How an antibody Fv meets an Hsp90-activator-like domain from Jannaschia

The most distinctive residue at this site is an arginine on a target helix, set among several aspartates. A binder that comes near it meets positive and negative charge within a few residues, while oily patches lie on the strands and loops close by. The target is the Activator of Hsp90 ATPase homologue 1/2-like C-terminal domain-containing protein from Jannaschia. Every structure and every binding outcome described here was computed, and none was measured.

Target sequence: MMQVFTVRRSRRFAQRPSRVFDAWLDPALRAQFETPEGSGMSHVTLATQEGESGEILIAPGDTEVGRMFDTIRILQPGRLAVVHGWGVFGGNPAMTMQNVFDVTPDGDGCTFTGTSQMVVLGEQPTEADVARGWDDMLDRFAGVLERTSQED

The binder was an antibody Fv, made of a heavy chain (VH) and a light chain (VL). Residues are numbered sequentially along each chain as shown, not by an antibody scheme.

Starting binder: VH: QVQLVESGGGVVQPGRSLRLSCAASGFDLSKEHMHWVRQAPGKGLEWVAVMDSYYGDTDYVDSVKGRFTISRDNSKNTLYLQMNRLRAEDTAVYYCARNDGVVNAFHIYLYLGGMDVWGQGTTVTVSS VL: DIQMTQSPSSLSASVGDRVTITCRASQGIIFFLGWYQQKPGKAPKRLIYAASNLASGVPSRFSGSGSGTEFTLTISSVQPEDFVTYYCLQTTSLPATFGGGTKVEIK

In silico complex, binder last:
Amino acid sequence: MMQVFTVRRSRRFAQRPSRVFDAWLDPALRAQFETPEGSGMSHVTLATQEGESGEILIAPGDTEVGRMFDTIRILQPGRLAVVHGWGVFGGNPAMTMQNVFDVTPDGDGCTFTGTSQMVVLGEQPTEADVARGWDDMLDRFAGVLERTSQED
Amino acid sequence: QVQLVESGGGVVQPGRSLRLSCAASGFDLSKEHMHWVRQAPGKGLEWVAVMDSYYGDTDYVDSVKGRFTISRDNSKNTLYLQMNRLRAEDTAVYYCARNDGVVNAFHIYLYLGGMDVWGQGTTVTVSS
Amino acid sequence: DIQMTQSPSSLSASVGDRVTITCRASQGIIFFLGWYQQKPGKAPKRLIYAASNLASGVPSRFSGSGSGTEFTLTISSVQPEDFVTYYCLQTTSLPATFGGGTKVEIK
Repeated sequence: MMQVFTVRRSRRFAQRPSRVFDAWLDPALRAQFETPEGSGMSHVTLATQEGESGEILIAPGDTEVGRMFDTIRILQPGRLAVVHGWGVFGGNPAMTMQNVFDVTPDGDGCTFTGTSQMVVLGEQPTEADVARGWDDMLDRFAGVLERTSQED
Repeated sequence: QVQLVESGGGVVQPGRSLRLSCAASGFDLSKEHMHWVRQAPGKGLEWVAVMDSYYGDTDYVDSVKGRFTISRDNSKNTLYLQMNRLRAEDTAVYYCARNDGVVNAFHIYLYLGGMDVWGQGTTVTVSS
Repeated sequence: DIQMTQSPSSLSASVGDRVTITCRASQGIIFFLGWYQQKPGKAPKRLIYAASNLASGVPSRFSGSGSGTEFTLTISSVQPEDFVTYYCLQTTSLPATFGGGTKVEIK
């Protein structure tokens, strides 16, 4: 079974475009919304700059079930990031993706748009699962933005 | 306390209809994959149907396709199984079960945990 | 569809014995396999998920192993409450499919 789909999610934020973009890529913040405690994943290596590759462990509970790998392909500060990724379950190819993150001005704040174009070898994740994953990650990110804004 | 409670079972003649209910408490039913599983007397477990957590997409075992319909009412936090044109081979205890995600990271949500919460079941008997 | 072949269909054991139950998948399912216990007249209870992860509240005498097509549930020292029926379940693809079950009986 093979799935091919695109999921696009947009979220309006009250913060300015550059602040939202910087927070999205900030290595000090990323674990809080990408791989929070109990999420089933953790960063082994964190990619932070254009051309860098990262590695993510998938280990719900105490057993590794897979890994994901990503590479930052395009990074336009304050505006756009394009990340290519792929993943394995038990060493077997499971998925590939292109993730596009863009931020545009929207009134006094901005609109963040995340787009995932995916090839999935098998039935998990589904398009619905990825849409849910995006929405849940954006909810966590919104919380991170609020906490850092209140320090001002 | 997470709980599922089925109801609506009974004795019916072949060709008739029944609607089963599964009331959920302690979690939002619309955020999980929800399944129906049945067990005929003296037999093993058989998967019957699923409703996807987010888009509400459905799928069924071949033997019930076109006869059974899974649905939900989010305002009542309740899952349903409409069973039409019942046959003797549909006689079973019917369980609803939650399949929760054990991975929710990045944009990825994975249902690797299997069926973590089960109701106690409701009995459907189809006989003349 | 993926068929799950569970063996044995029944076995006899004494309290304290090591018990091993096997499931084989008709095609690779990586580790998308769970193990369930069912007492007579009760709903199934999850023991193991993702082939080898022990579910919360499940005694450590239960363990799971395997990947690909062959999977094993082990009870290291069977207790009186363990003489019940066990099922495996694959969720890699729909329809989800159970093994035929293994009844563990007191000798």

The arginine is the target's Arg132, with Asp129, Asp135, Asp136 and Asp139 around it. In the starting model, VH Tyr54 and Tyr55 lay along this helix. The long third loop of VH put Phe106 among target Thr35, Met41, His43, Ile56 and Met68, and Leu110 against target Phe89. VL covered the edge around Phe89 and Glu123. Each trial below altered the best design so far, which at first was this starting binder.

The first trial combined VH Tyr55 to Phe with VL Phe32 to Glu, and the variant was predicted to associate less readily than the best design so far. Phe55 kept Tyr55's packing on target Glu127, Ala128 and Ala131. Glu32 gave up Phe32's contact with target Phe89 and hydrogen-bonded to Gln124 instead. Trading an aromatic contact for a charged side chain may have cost something, but the two swaps were not separated. The starting binder stayed in place.

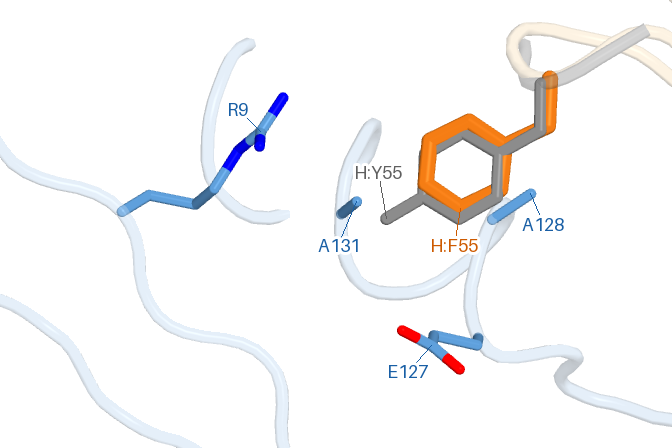
VH Tyr55 to Phe, with the old side chain in gray, the new one in orange, and target residues Arg9, Glu127, Ala128 and Ala131 in blue. Here and below, any dashes link polar atoms that lie close in one sampled model; a bond that most other predictions lack is treated as absent in the text.

The second trial made three VH swaps, Asn104 to Arg, Phe106 to Pro and His107 to Gly, and was computed to be a large regression from the best design so far. Arg104 kept a backbone bond to target Ser39 but sat near the like charge of Arg132. Pro106 lost the backbone pairing with Glu34 and most of Phe106's oily contacts, and Gly107 only grazed Val130 and Trp134, where His107 had packed. The likeliest reason is the loss of so much buried side chain, though the shares of the three swaps are unknown. None was kept.

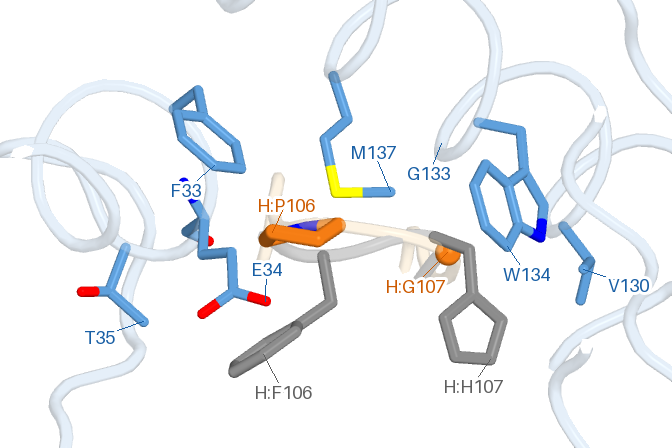
VH Phe106 to Pro and His107 to Gly, near target residues Phe33, Glu34, Thr35, Val130, Gly133, Trp134 and Met137.

The third trial was a single swap, VL Ser52 to Val. Per the model, it probably did not alter affinity for the target. Ser52 had only grazed target Thr63, and Val52 packed against it. One small contact at the rim may simply be too little to matter. The starting binder was retained.

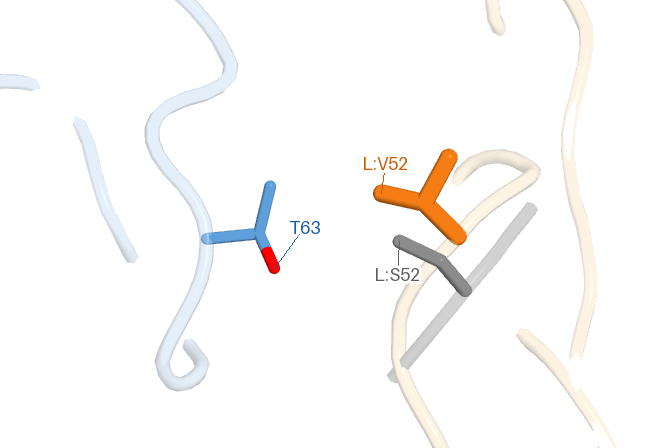
VL Ser52 to Val, beside target residue Thr63.

The fourth trial joined VH Tyr54 to Arg, VH Val103 to Met and VL Ile30 to Asn, a set predicted to be binding-neutral. Arg54 exchanged Tyr54's packing on Ala128 and Ala131 for salt bridges with target Asp136 and Asp139. Met103 reached more of the surface around Met41 and Pro60, while Asn30 nearly let go of Phe89. New charge pairing may have been offset by lost packing. The set was not carried forward.

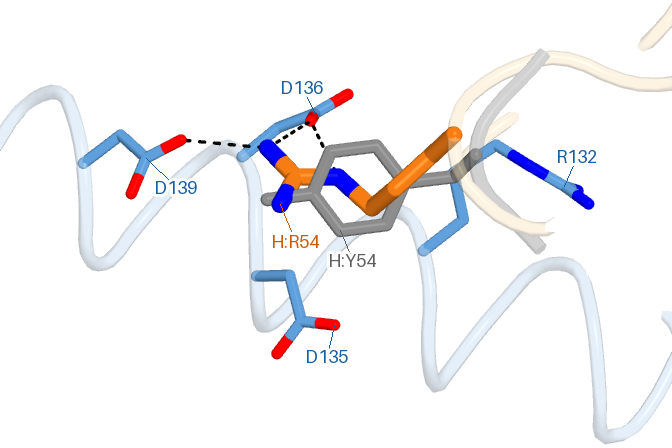
VH Tyr54 to Arg, with the old binder laid onto the new pose, near target residues Arg132, Asp135, Asp136 and Asp139.

The fifth trial combined VH Val103 to Ile, VH Leu110 to Gln and VL Leu94 to Tyr. I'd call the trio a clear loser for binding the target, as modelled. Ile103 kept its packing on Met41 and Pro60 and added Ile58. Gln110 still touched Phe89 and Pro125 but no longer Gln124, and Tyr94 lost the backbone bond that Leu94 had made to Glu123. A polar side chain against Phe89 is a plausible weakness, though the trial cannot single it out. The starting binder stood.

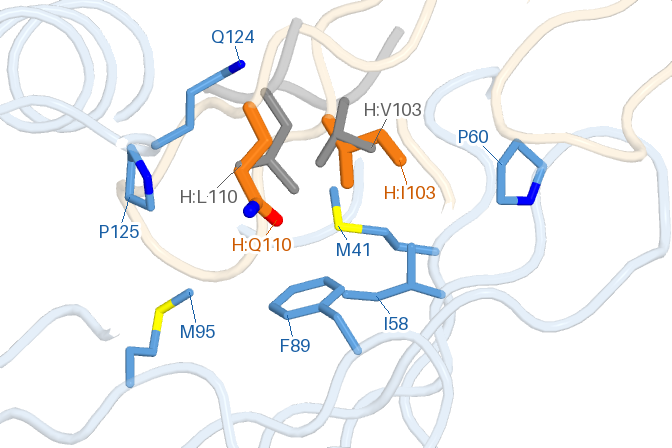
VH Val103 to Ile and Leu110 to Gln, near target residues Met41, Ile58, Pro60, Phe89, Met95, Gln124 and Pro125.

The sixth trial tested one swap, VH Leu110 to Lys, and the variant was predicted to associate far less readily than the best design so far. Leu110 had packed on Phe89, Gln124 and Pro125. Lys110 left all three, formed a salt bridge with target Asp129 near the like charge of Arg132, and the whole pose shifted. A charged side chain probably suits this oily spot poorly, and here the swap stood alone. Leu110 was kept.

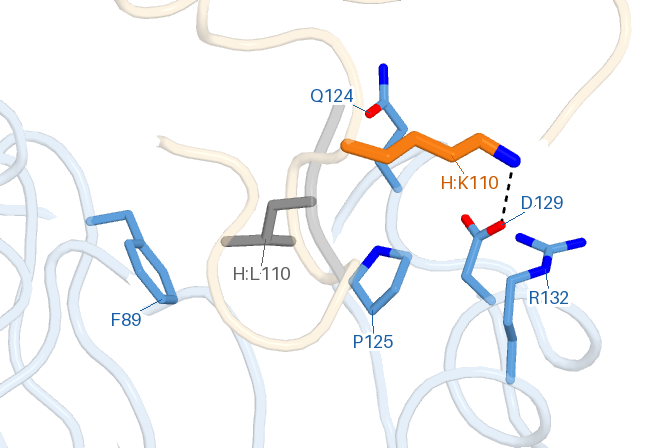
VH Leu110 to Lys, near target residues Phe89, Gln124, Pro125, Asp129 and Arg132.

The seventh trial brought back VH Tyr54 to Arg, now with VH Ala105 to Gly and VL Thr91 to Ser, and was predicted to be a regression from the best design so far. Arg54 formed salt bridges with Asp135, Asp136 and Asp139, but came close to the target's Arg11. Gly105 lost Ala105's packing on Met41, and Ser91 had no steady contact where Thr91 had grazed Gln124. As before, the added salt bridges may not have repaid the packing given up. Nothing was carried forward.

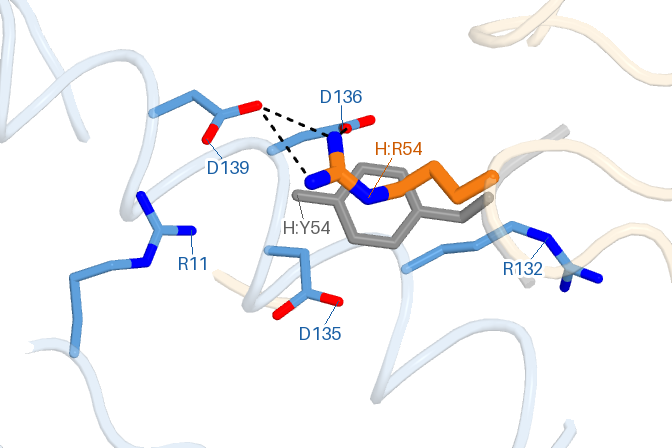
VH Tyr54 to Arg, with the old binder laid onto the new pose, near target residues Arg11, Arg132, Asp135, Asp136 and Asp139.

The eighth trial put together VH Lys31 to Gln, VH Tyr54 to Glu and VL Phe31 to Ile. Per the model, the set probably lowered affinity for the target. Gln31 hydrogen-bonded to Arg132, replacing Lys31's packing and backbone bond there. Glu54 merely brushed Arg132, losing Tyr54's broad contact with the helix, and VL Ile31 kept Val65 and Phe89. An acidic side chain may fit badly beside so many aspartates, but the swaps were tested together. The starting binder remained.

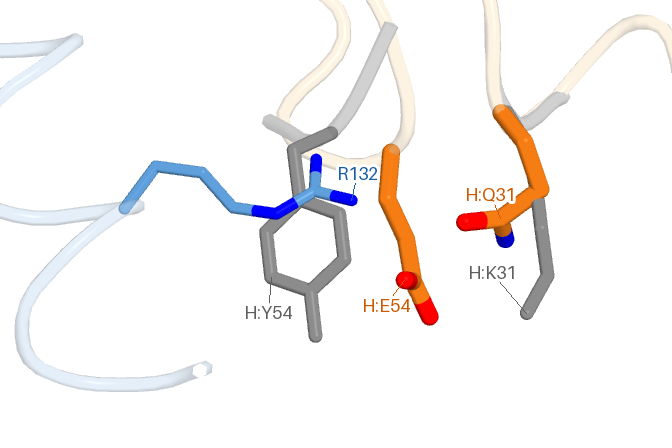
VH Tyr54 to Glu and Lys31 to Gln, with the old binder laid onto the new pose, near target residue Arg132.

The ninth trial made three VH swaps, Tyr55 to Trp, Ala105 to His and Leu112 to Ile, predicted together to be a heavy loss for binding. Trp55 touched the same Glu127, Ala128 and Ala131 as Tyr55. His105 spread from Met41 to Ile56 and Met68, and Ile112 packed on Val65. Meanwhile Phe106 lost Thr35 and Met41, and Asn104 lost its backbone pairing with Ser39. The larger His105 may have crowded its neighbor Phe106, but that is only an inference. All three were dropped.

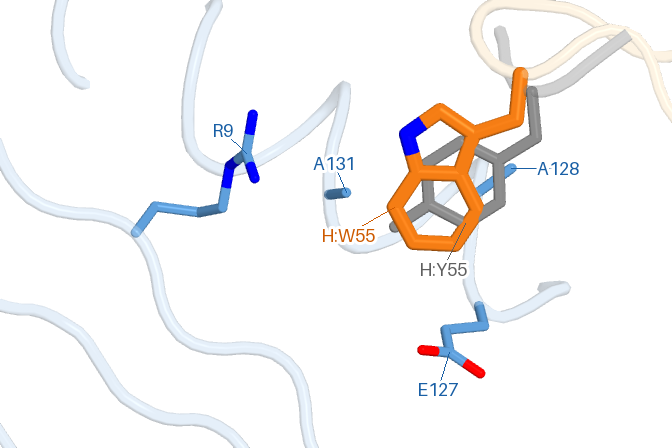
VH Tyr55 to Trp, near target residues Arg9, Glu127, Ala128 and Ala131.

The tenth trial paired VH Tyr54 to Phe with VL Thr92 to Tyr, and I'd call the pair a winner for binding the target, on the computed evidence. Phe54 gave up Tyr54's hydrogen bond to Asp135, kept its packing along the helix and added Arg9. Tyr92 turned Thr92's faint touch on Glu123 into packing on Gly122 and Glu123, with hydrogen bonds to Glu123 and Gln124. The larger aromatic at VL 92 may have helped by covering more of the edge, though the pair was never split. Both swaps were carried forward.

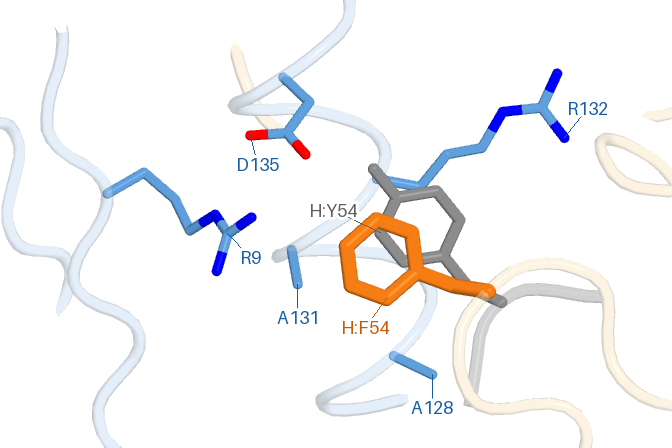
VH Tyr54 to Phe, near target residues Arg9, Ala128, Ala131, Arg132 and Asp135.

The eleventh trial applied VL Tyr49 to Asn and VL Thr91 to Asn to that new best, and the variant was predicted to associate less readily than the best design so far. Tyr49 had only grazed target Gly61, and Asn49 touched nothing steadily. Asn91 kept Thr91's backbone bond to Gln124. These contacts do not account for the drop. Tyr49 and Thr91 stayed.

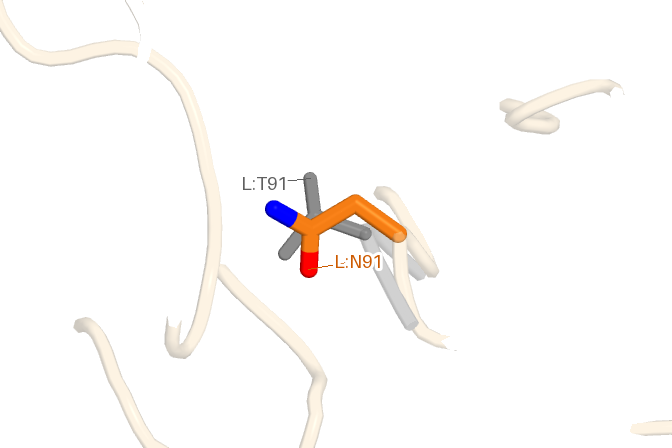
VL Thr91 to Asn, with no target residue close enough to be drawn.

The twelfth trial was VH Tyr109 to Ile alone, predicted to be an improvement on the best design so far. Tyr109 had packed on Asp129 and Arg132 and hydrogen-bonded to Arg132. Ile109 lost that bond and packed on Arg132 and Gly133. On contacts alone the gain is not explained, since a polar link disappeared. Ile109 was carried forward.

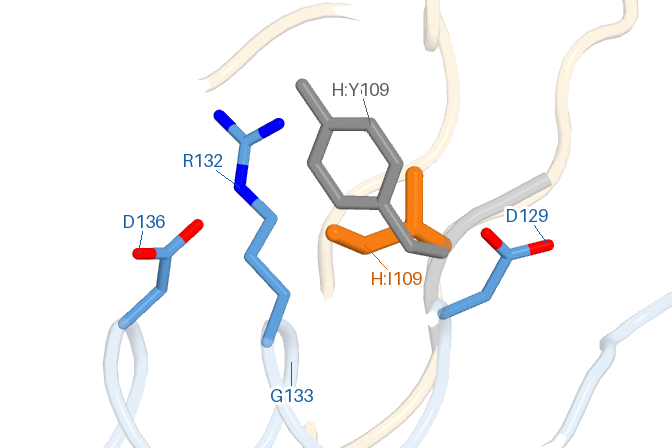
VH Tyr109 to Ile, near target residues Asp129, Arg132, Gly133 and Asp136.

The thirteenth trial combined VH His33 to Asn, VL Phe32 to Tyr and VL Ala96 to Tyr. Per the model, the set probably boosted affinity for the target. Asn33 lost His33's hydrogen bond to Asp129, Tyr32 packed on Gln124 just as Phe32 had, and Tyr96 grazed Gln124 where Ala96 had touched nothing steadily. Elsewhere, VH Ser53 gained a hydrogen bond to Arg132. These modest changes do not clearly explain the gain. All three swaps were carried forward.

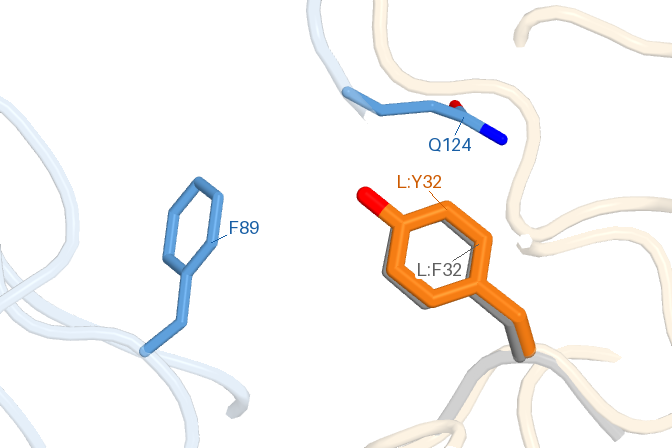
VL Phe32 to Tyr, near target residues Phe89 and Gln124.

The fourteenth trial was VL Phe31 to Tyr, predicted to be binding-neutral. Both side chains packed on target Thr63 and Val65. The two aromatics are close in size, which may be why they were interchangeable here. Phe31 was kept.

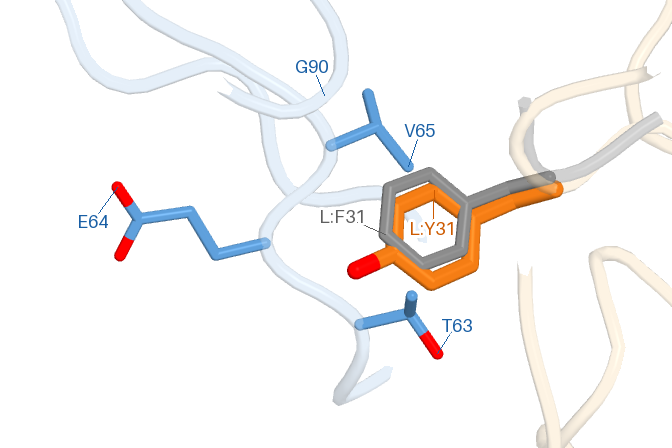
VL Phe31 to Tyr, near target residues Thr63, Glu64, Val65 and Gly90.

The fifteenth trial was VH Tyr55 to Leu, and I'd call it a clear loser for binding the target, by the model's reckoning. In the best design so far, Tyr55 packed on Glu127 and Ala128 and hydrogen-bonded to Glu127. Leu55 touched only Ala128. Leu has neither the ring nor the hydroxyl, and losing both probably hurt. Tyr55 was kept.

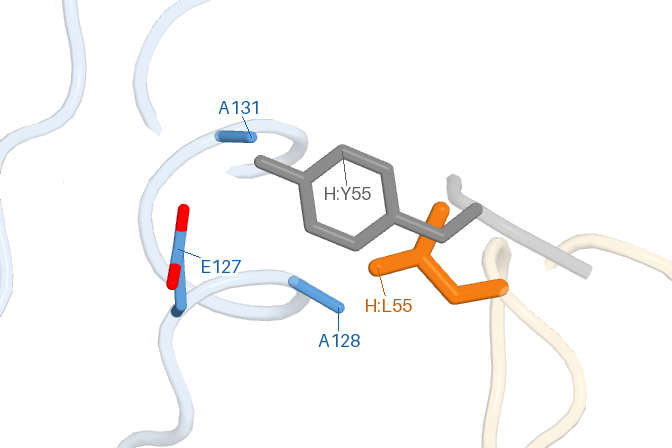
VH Tyr55 to Leu, near target residues Glu127, Ala128 and Ala131.

The sixteenth trial was VL Ala50 to Pro, and the variant was predicted to associate far less readily than the best design so far. Ala50 had grazed Thr63, while Pro50 packed on Pro60. The pose shifted, and VH Val103 lost Ile58 and Pro60. Proline's rigid ring may have disturbed the loop around it. Ala50 was kept.

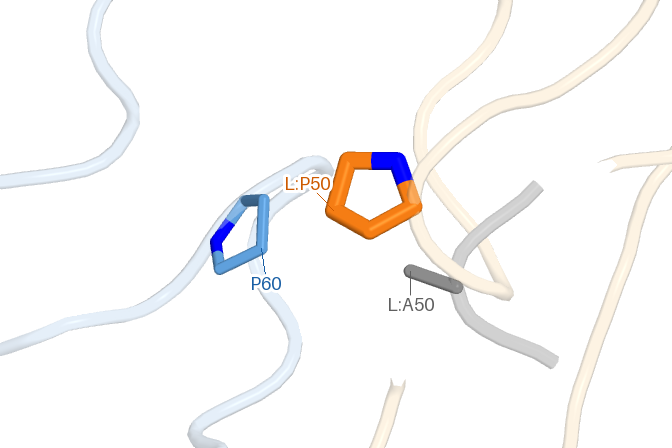
VL Ala50 to Pro, near target residue Pro60.

The best design overall was therefore the one reached in the thirteenth trial. It carried VH His33 to Asn, Tyr54 to Phe and Tyr109 to Ile, and VL Phe32 to Tyr, Thr92 to Tyr and Ala96 to Tyr. It was predicted to bind far better than the starting binder.

Final binder: VH: QVQLVESGGGVVQPGRSLRLSCAASGFDLSKENMHWVRQAPGKGLEWVAVMDSFYGDTDYVDSVKGRFTISRDNSKNTLYLQMNRLRAEDTAVYYCARNDGVVNAFHIILYLGGMDVWGQGTTVTVSS VL: DIQMTQSPSSLSASVGDRVTITCRASQGIIFYLGWYQQKPGKAPKRLIYAASNLASGVPSRFSGSGSGTEFTLTISSVQPEDFVTYYCLQTYSLPYTFGGGTKVEIK

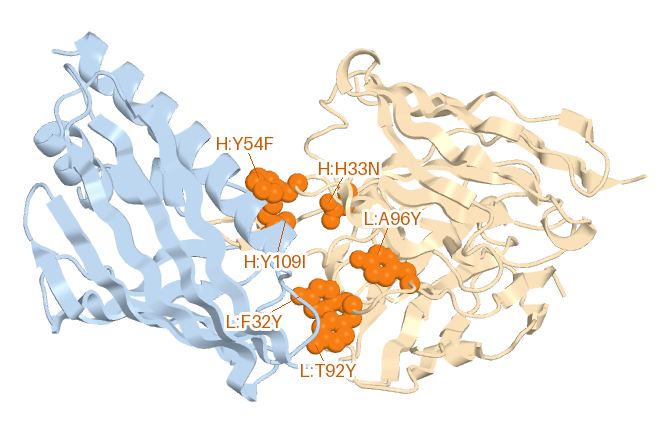
The whole final complex, with the target in pale blue, the binder in pale orange, and the side chains that differ from the start as orange spheres.

What does this target want from a binder? The predictions favor an oily side chain at VH 110, facing Phe89 and Pro125. Lysine there was heavily penalized on its own, and glutamine appeared in another poor set. They favor tyrosine at VH 55, against Glu127 and Ala128, since leucine alone lost badly. Phenylalanine and tryptophan there appeared only in losing sets, so their own effects are unknown. At VH 109, beside Arg132, they favor isoleucine over tyrosine.

Other lessons carry more doubt. Phenylalanine at VH 54 came with a gain, while arginine and glutamate there never did, which hints that packing along the helix counts for more than charge. Tyrosine at VL 92 shared in that same gain. VH Phe106 fills the oily pocket around Met41 and Ile56, and the one set that replaced it fared very poorly. VL 31 accepts either phenylalanine or tyrosine, and VL 52 tolerated valine in the starting binder. The clearest things to avoid are a charge at VH 110, a shortened side chain at VH 55 and proline at VL 50.